Nanobody substitutions against the toxin YoeB

The target is toxin YoeB from Candidatus Uhrbacteria bacterium, possibly a single domain of it: MPPEILRITEKKHIIPYLEARQLMQQYEKVKAQLLSGDTFRTSFKELNPQNSGIWSFRINKQFRAHSIFNGNTLRVYKIDNHQ

The starting nanobody, numbered sequentially along its chain: QVQLVESGGGLVQAGGSLRLSCAVSGRTLSNFDGGWFRQAPGKEREFVATIIWFGSRTLYADSVKGRFTISRDTAKNMVFLQMNSLKIEDTALYYCAVTFAWSKGFEIEESDYQYWGQGTQVTVSS

Backbone model:
């Protein structure tokens, strides 16, 4: 079971990447949902294999974020484009 | 790059008011948590106030509660500190600080703030 998300951080390249692709508004909506505990609408899930420690969540139909926990801090390190 | 510029400091008589402003530039469409800290000569820098974007929550040091109000203008990327009923002990260099790492709680540590201004002097005279 994942820790409660109390804080969300990003590696330094993440925000510039999102800004360049006009994804910031959608991303910020998803961050707010994660902080409120909504794992369903965000599709927040651990990637295979089991216990990988890598957690994915959707930004929109095309983009997902990959993240890892440090305690109750979720650190976003990669934006993945499925298209 | 992110830059913070404070303004609004100055000399004021005890009992007076000042409004500090902090302009945040270098990012657009990014919401942030803002804070004010202060440092008097010979003392360690201390927390004054914070405003957390998520849930629009505010927290104040006990020494300023009821006298100071932190606020923000999201459209202009600005943070403000309205200081009323100023006391001589409020004399300090006031720093604006921000972080783009969103938090659910009110844990106020200097290390949580990513970017800092150079400070604006507030001097309260009798």
């Amino acid at each position: 079971m994942p820790p409660e998300i109390l804080r969300i951080t990003e590696k330094k390249h993440i925000i510039p990447y999102l800004e360049a692709r006009q994804l910031m508004q959608q991303y910020e909506k998803v961050k707010a949902q994660l902080l409120s505990g909504d794992t369903f609408r965000t599709s927040f899930k651990e990637l295979n294999p089991q216990n990988s420690g890598i957690w994915s969540f959707r930004i929109n139909k095309q983009f997902r974020a990959h993240s890892i926990f440090n305690g109750n801090t979720l650190r976003v390190y990669k934006i993945d484009n499925h298209q | 790059q992110v830059q913070l510029v404070e303004s609004g400091g100055g000399l004021v008589q005890a009992g007076g008011s000042l409004r500090l402003s902090c302009a945040v530039s270098g990012r657009t469409l990014s919401n942030f948590d803002g804070g004010w800290f202060r440092q008097a000569p010979g003392k360690e820098r201390e927390f004054v106030a914070t405003i957390i974007w998520f849930g629009s929550r505010t927290l104040y040091a006990d020494s300023v509660k009821g006298r100071f109000t932190i606020s923000r203008d999201t459209a202009k990327n600005m943070v403000f500190l309205q200081m009323n009923s100023l006391k001589i002990e409020d004399t300090a260099l006031y720093y604006c600080a921000v972080t783009f790492a969103w938090s659910k709680g009110f844990e106020i540590e200097e290390s949580d703030y990513q970017y800092w201004g150079q400070g604006t002097q507030v001097t309260v005279s009798s």

All structures and binding outcomes here are computational estimates, and none has been measured.

What does S30K/T99I/G105D do to target engagement? Probably weakens it. In the starting design, the binder's Ser30 in CDR1 only grazes the target's Ile15, Glu19, Met24 and Glu28, while Thr99 and Gly105 in CDR3 brush the target's Arg7 and Leu6, respectively. The variant cannot be placed reliably, so the cause is unclear. The starting design remains the parent.

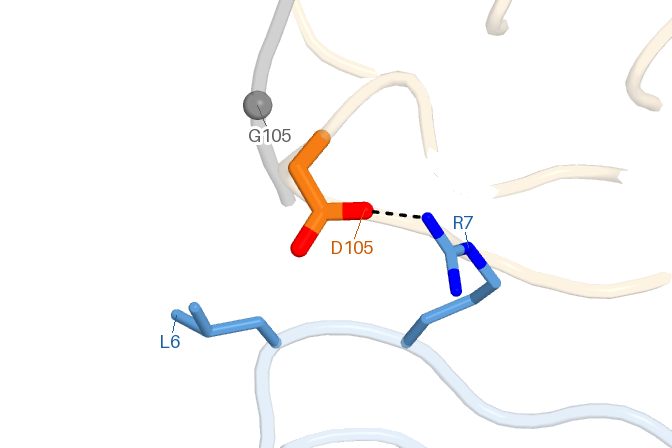
G105D near the target's Leu6 and Arg7, with the old side chain gray, the new one orange and target residues blue. Here and below, any dashes link polar atoms that lie close in one sampled model; the text follows the consensus of the predictions, so the two can differ.

Is binding impaired by S56P/W102V? No, it is predicted to improve. The binder's position 56 in CDR2 makes no lasting contact either way. In CDR3, Val102 keeps the tryptophan's backbone hydrogen bond to the target's Ile8 but gives up packing on Glu28, Lys31, Ala32 and Leu35. CDR1 gains hydrogen bonds to the target's Glu19 and Glu28, perhaps because the loops settle differently. Both substitutions carry forward.

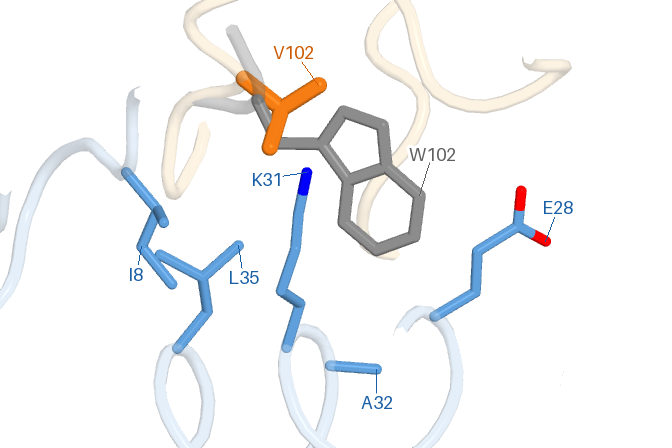
W102V with the target's Ile8, Glu28, Lys31, Ala32 and Leu35.

Can I order F54T/T99Y/V102L without worrying about losing binding? No, binding likely drops sharply, and the parent stays. The binder's Phe54 in CDR2 covers the target's helical Ala32, Leu35 and Ser36, which a small, polar threonine would probably do poorly. The other two substitutions add bulk to CDR3 near the target's Arg7 and Ile8. No dependable pose emerges to separate their effects.

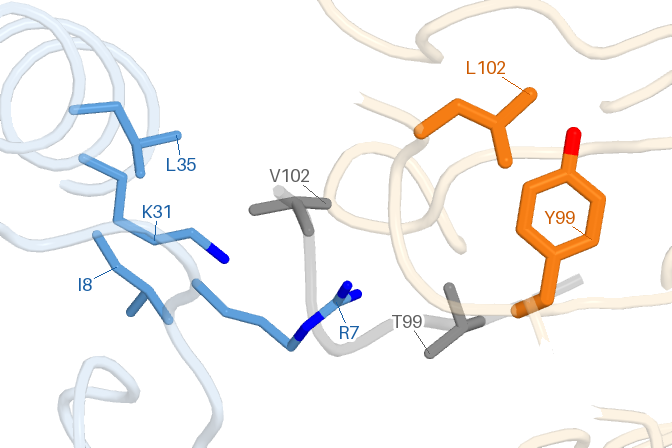
V102L and T99Y laid onto the parent's pose, with the target's Arg7, Ile8, Lys31 and Leu35.

Is the S30G variant a poorer binder than the parent? No, it is predicted to be better, and becomes the parent. The binder's Ser30 hydrogen bonds to the target's Glu28, whereas glycine just skims Ile15. Neighboring CDR1 contacts with the target's Glu19 and Ile15 also disappear. These losses do not explain the gain, though glycine may allow a more comfortable loop shape.

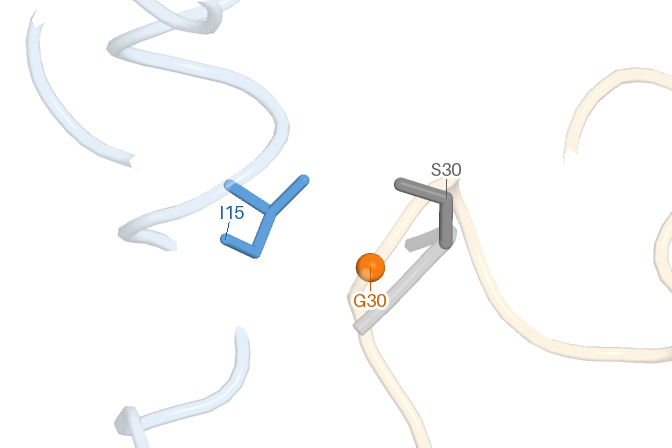
S30G near the target's Ile15, with the earlier binder laid onto the new pose.

F106Y: keep or toss? Toss, as predicted binding is far worse. Neither ring at this CDR3 position holds a contact with the target, and the binder's Lys104 even gains packing on the target's Leu35. The contacts leave the drop unexplained; the added hydroxyl might disturb the loop's own packing.

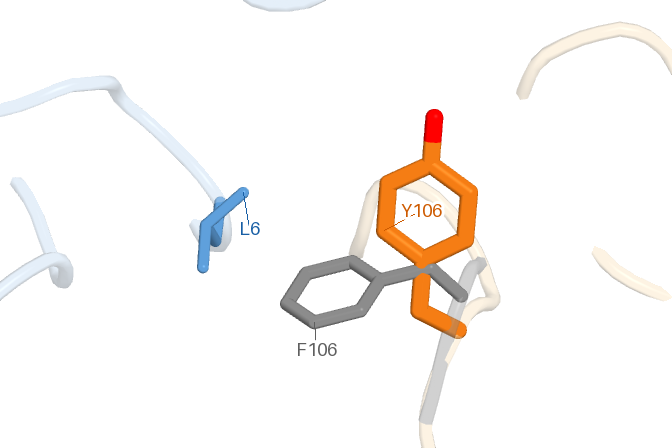
F106Y with the target's Leu6.

How does D33E change binding? It erodes predicted binding badly, so it is dropped. The binder's Asp33 in CDR1 makes only faint contact with the target's Arg7, and the glutamate variant has no trustworthy pose. Since the charge is unchanged, the extra side-chain length is the likely problem.

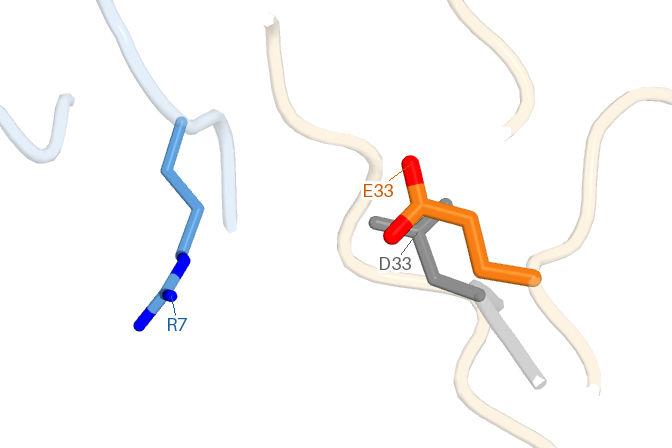
D33E beside the target's Arg7.

What happens to engagement with F54Y/V102A? It is probably much weaker, and the parent stands. The binder's Tyr54 still packs on the target's Ala32 and Leu35 but loses Ser36. Ala102 retains valine's backbone bond to Ile8 and its contact with Lys31, while the binder's Trp53 comes away from that lysine. Looser coverage of the helix may be responsible, through either substitution.

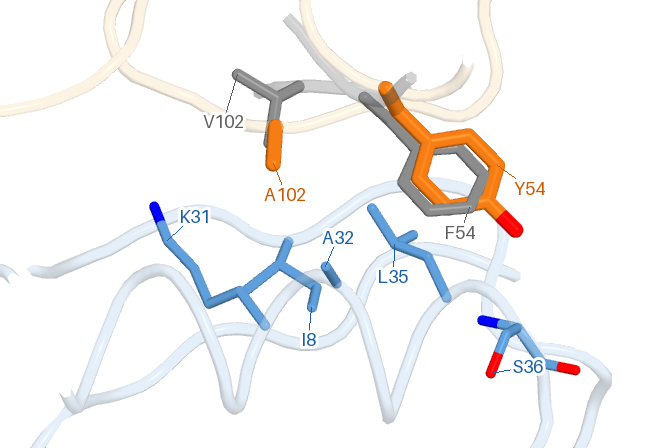
V102A and F54Y with the target's Ile8, Lys31, Ala32, Leu35 and Ser36.

Does F100S/G105E impair binding? Not at all: the prediction improves, and this becomes the parent. The binder's Ser100 in CDR3 grazes the target's Ile8, Thr9 and Glu10 just as phenylalanine does, and Glu105 adds a light touch on Leu6. The binder's Arg27 gains packing on the target's Lys12, while its Asp112 loses packing on Arg7. These small shifts offer no clear explanation.

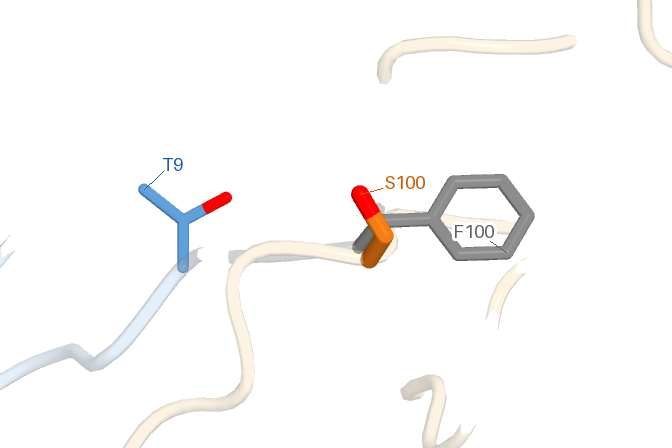
F100S beside the target's Thr9.

Can I order N31A/S103G and expect binding to hold? No, it likely falls, so neither substitution is kept. The binder's Asn31 in CDR1 packs on and hydrogen bonds to the target's Glu28 and Lys31; alanine lacks the amide and scarcely reaches them. Gly103 in CDR3 gives up serine's packing on the target's Arg7. Either loss could matter.

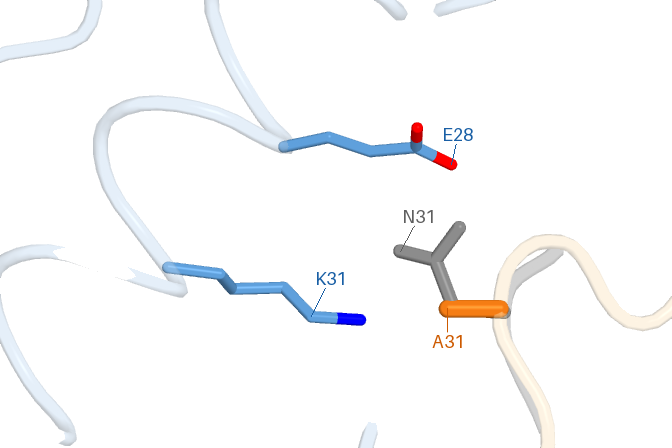
N31A with the target's Glu28 and Lys31.

Is S100F/V102F/E107N a poorer binder than the parent? Yes, far poorer by prediction, and it is set aside. The binder's Phe100 makes only glancing contacts. Phe102 keeps the bond to the target's Ile8 and spreads across Glu28, Lys31 and Leu35, while the binder's Asn31 loses its hold on Lys31, suggesting crowding. Asn107 in CDR3 trades glutamate's salt bridge with the target's Arg7 for a hydrogen bond.

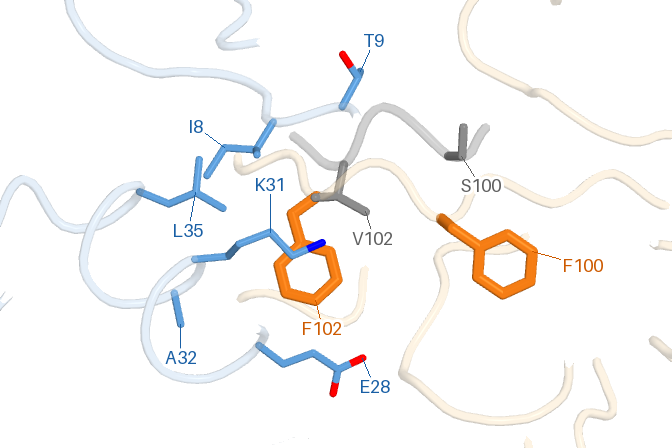
V102F and S100F with the target's Ile8, Thr9, Glu28, Lys31, Ala32 and Leu35.

S100I/K104D: keep or toss? Toss; predicted binding worsens greatly. The binder's Ser100 has little contact to lose, but Lys104 in CDR3 forms a salt bridge with the target's Glu4 and both packs on and pairs backbones with Leu6. Aspartate would plausibly be repelled by Glu4, though no reliable pose confirms this and isoleucine may contribute.

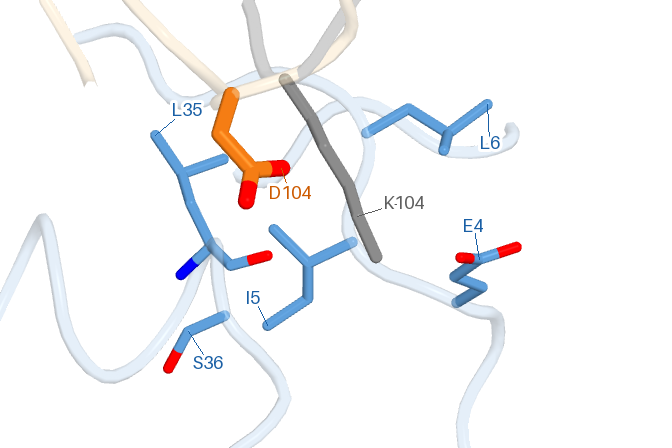
K104D laid onto the parent's pose, with the target's Glu4, Ile5, Leu6, Leu35 and Ser36.

What does G30Y/N31E/A101T do to binding? It cuts predicted binding severely, leaving the parent in place. The binder's Tyr30 gains a hydrogen bond to the target's Glu19 and packs on Met24, and Thr101 in CDR3 hydrogen bonds to Arg7. Glu31 forms a salt bridge with the target's Lys31 but sits close to the like-charged Glu10 and Glu28. That repulsion, with reduced helix packing by the binder's Trp53 and Phe54, may outweigh the gains.

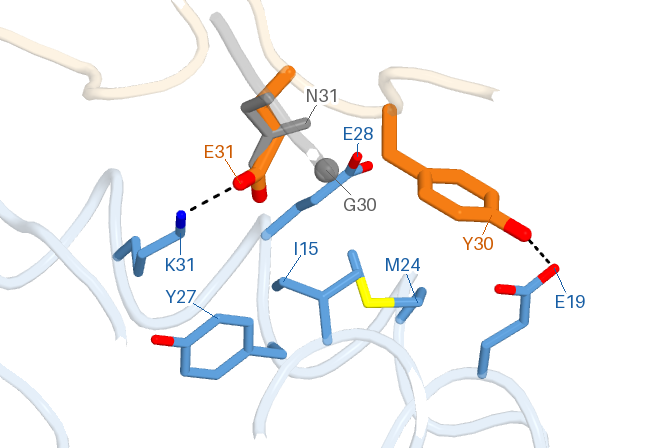
N31E and G30Y with the target's Ile15, Glu19, Met24, Tyr27, Glu28 and Lys31.

How does engagement respond to N31R/V102M? It probably weakens a great deal, so the parent is retained. The binder's Arg31 forms a salt bridge with the target's Glu28 but loses asparagine's contacts with Lys31. Met102 extends over the target's Glu28, Lys31, Ala32 and Leu35, while the binder's Trp53 loses the first two. As with Phe102, a larger residue here may displace its neighbors.

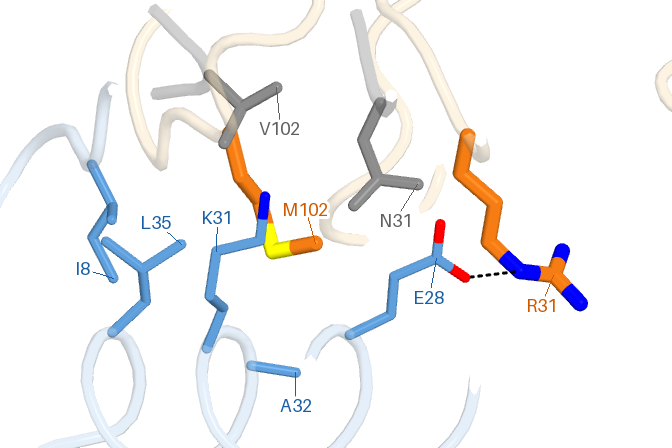
V102M and N31R with the target's Ile8, Glu28, Lys31, Ala32 and Leu35.

Is binding impaired by S100D/E105L? Yes, heavily in the prediction, and both are discarded. The binder's Ser100 and Glu105 only brush the target, at Ile8 to Glu10 and at Leu6, respectively. Aspartate could place a negative charge near Glu10, but without a credible pose that remains a guess.

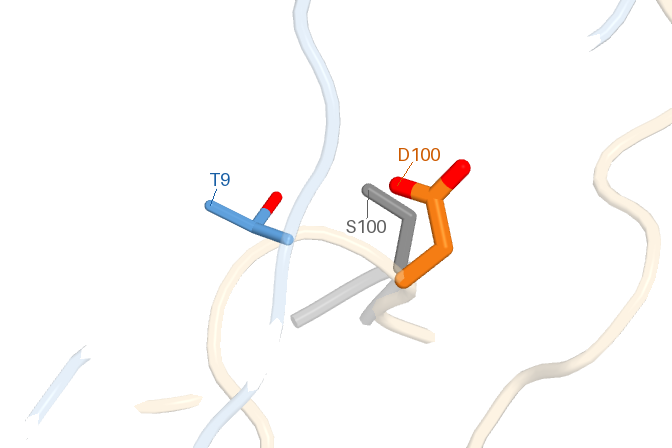
S100D laid onto the parent's pose, beside the target's Thr9.

Can I order S100F/E107G/I108T without fear of losing binding? Yes, it is predicted to improve, and all three carry forward. The binder's restored Phe100 makes a backbone hydrogen bond to the target's Thr9. Gly107 surrenders the salt bridge with Arg7, and position 108 stays out of contact. The binder's Lys104 adds packing and a hydrogen bond with the target's Leu35, and its Thr28 packs on Pro16. CDR3 may sit better, though no one substitution can be credited.

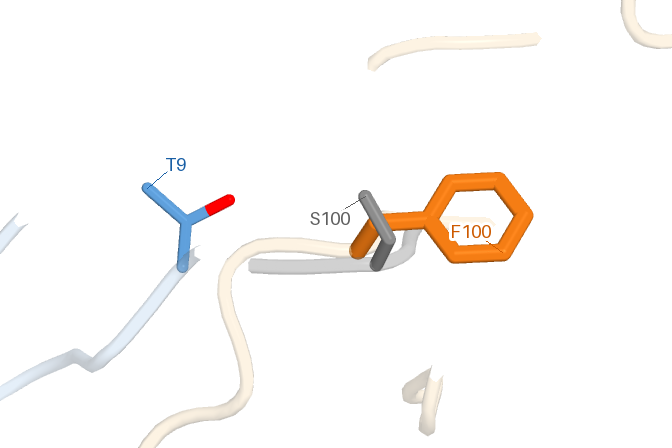
S100F beside the target's Thr9.

Is F54I/E105V a poorer binder than the parent? Yes, it is predicted to be much poorer, and is not kept. The binder's Ile54 packs on the target's Ala32 and Leu35 but misses Ser36, as tyrosine does. Val105 loses the slight contact with Leu6, and the binder's Phe100 loses its bond to Thr9. A poorer fit in either loop could be the cause.

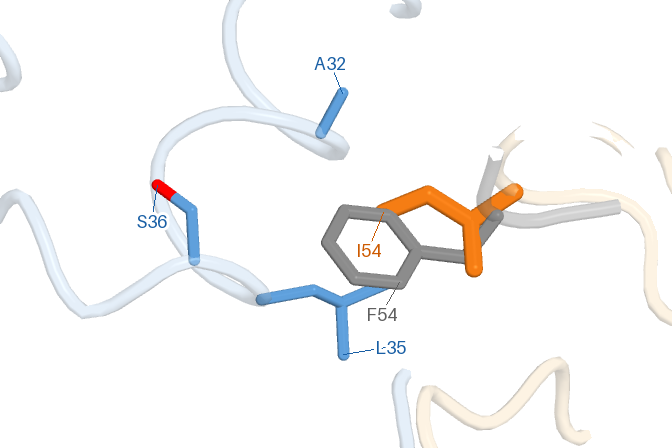
F54I with the target's Ala32, Leu35 and Ser36.

Which design is best overall? The one carrying S30G/S56P/W102V/G105E/E107G/I108T, with Phe100 back as it began. It has a confidently modelled interface and is predicted to bind far better than the start.

Its sequence: QVQLVESGGGLVQAGGSLRLSCAVSGRTLGNFDGGWFRQAPGKEREFVATIIWFGPRTLYADSVKGRFTISRDTAKNMVFLQMNSLKIEDTALYYCAVTFAVSKEFGTEESDYQYWGQGTQVTVSS

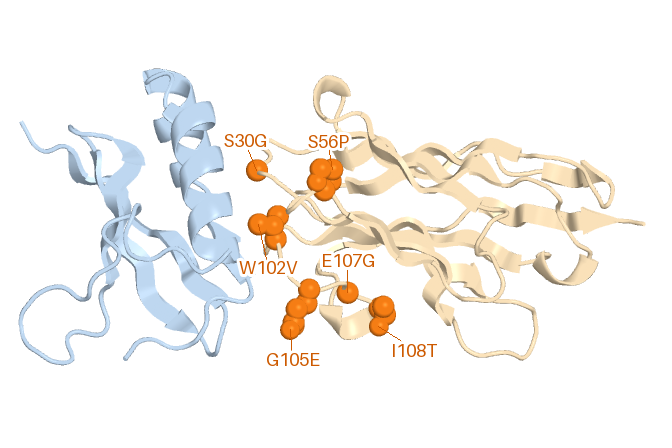
The final complex, target pale blue and binder pale orange, with side chains that differ from the start as orange spheres.

What does this target want from a binder? The predictions favor a CDR3 that hydrogen bonds along the target's backbone, through Val102 to Ile8 and through Ser103 and Lys104 to Leu6, with Phe100 bonded to Thr9 and Ala101 against Arg7. Lysine suits binder position 104, offering a positive charge to the target's Glu4 and a long aliphatic stem to Leu6 and Leu35. On the target's helix from Glu28 to Ser36, they favor the aromatic Trp53 and Phe54, a compact valine at 102, and the neutral amide of Asn31 between the oppositely charged Glu28 and Lys31. Glycine is preferred at binder position 30, near where Thr28 rests on the target's Ile15 and Pro16.

What should be avoided? D33E and F106Y each sharply lower predicted binding on their own, despite little or no target contact. Replacing the binder's Asn31, Phe54 or Lys104, or moving away from Val102, also accompanies weaker predictions, though always alongside other substitutions. Extra contacts are no guarantee, especially when they come at the cost of the helix packing made by Trp53 and Phe54.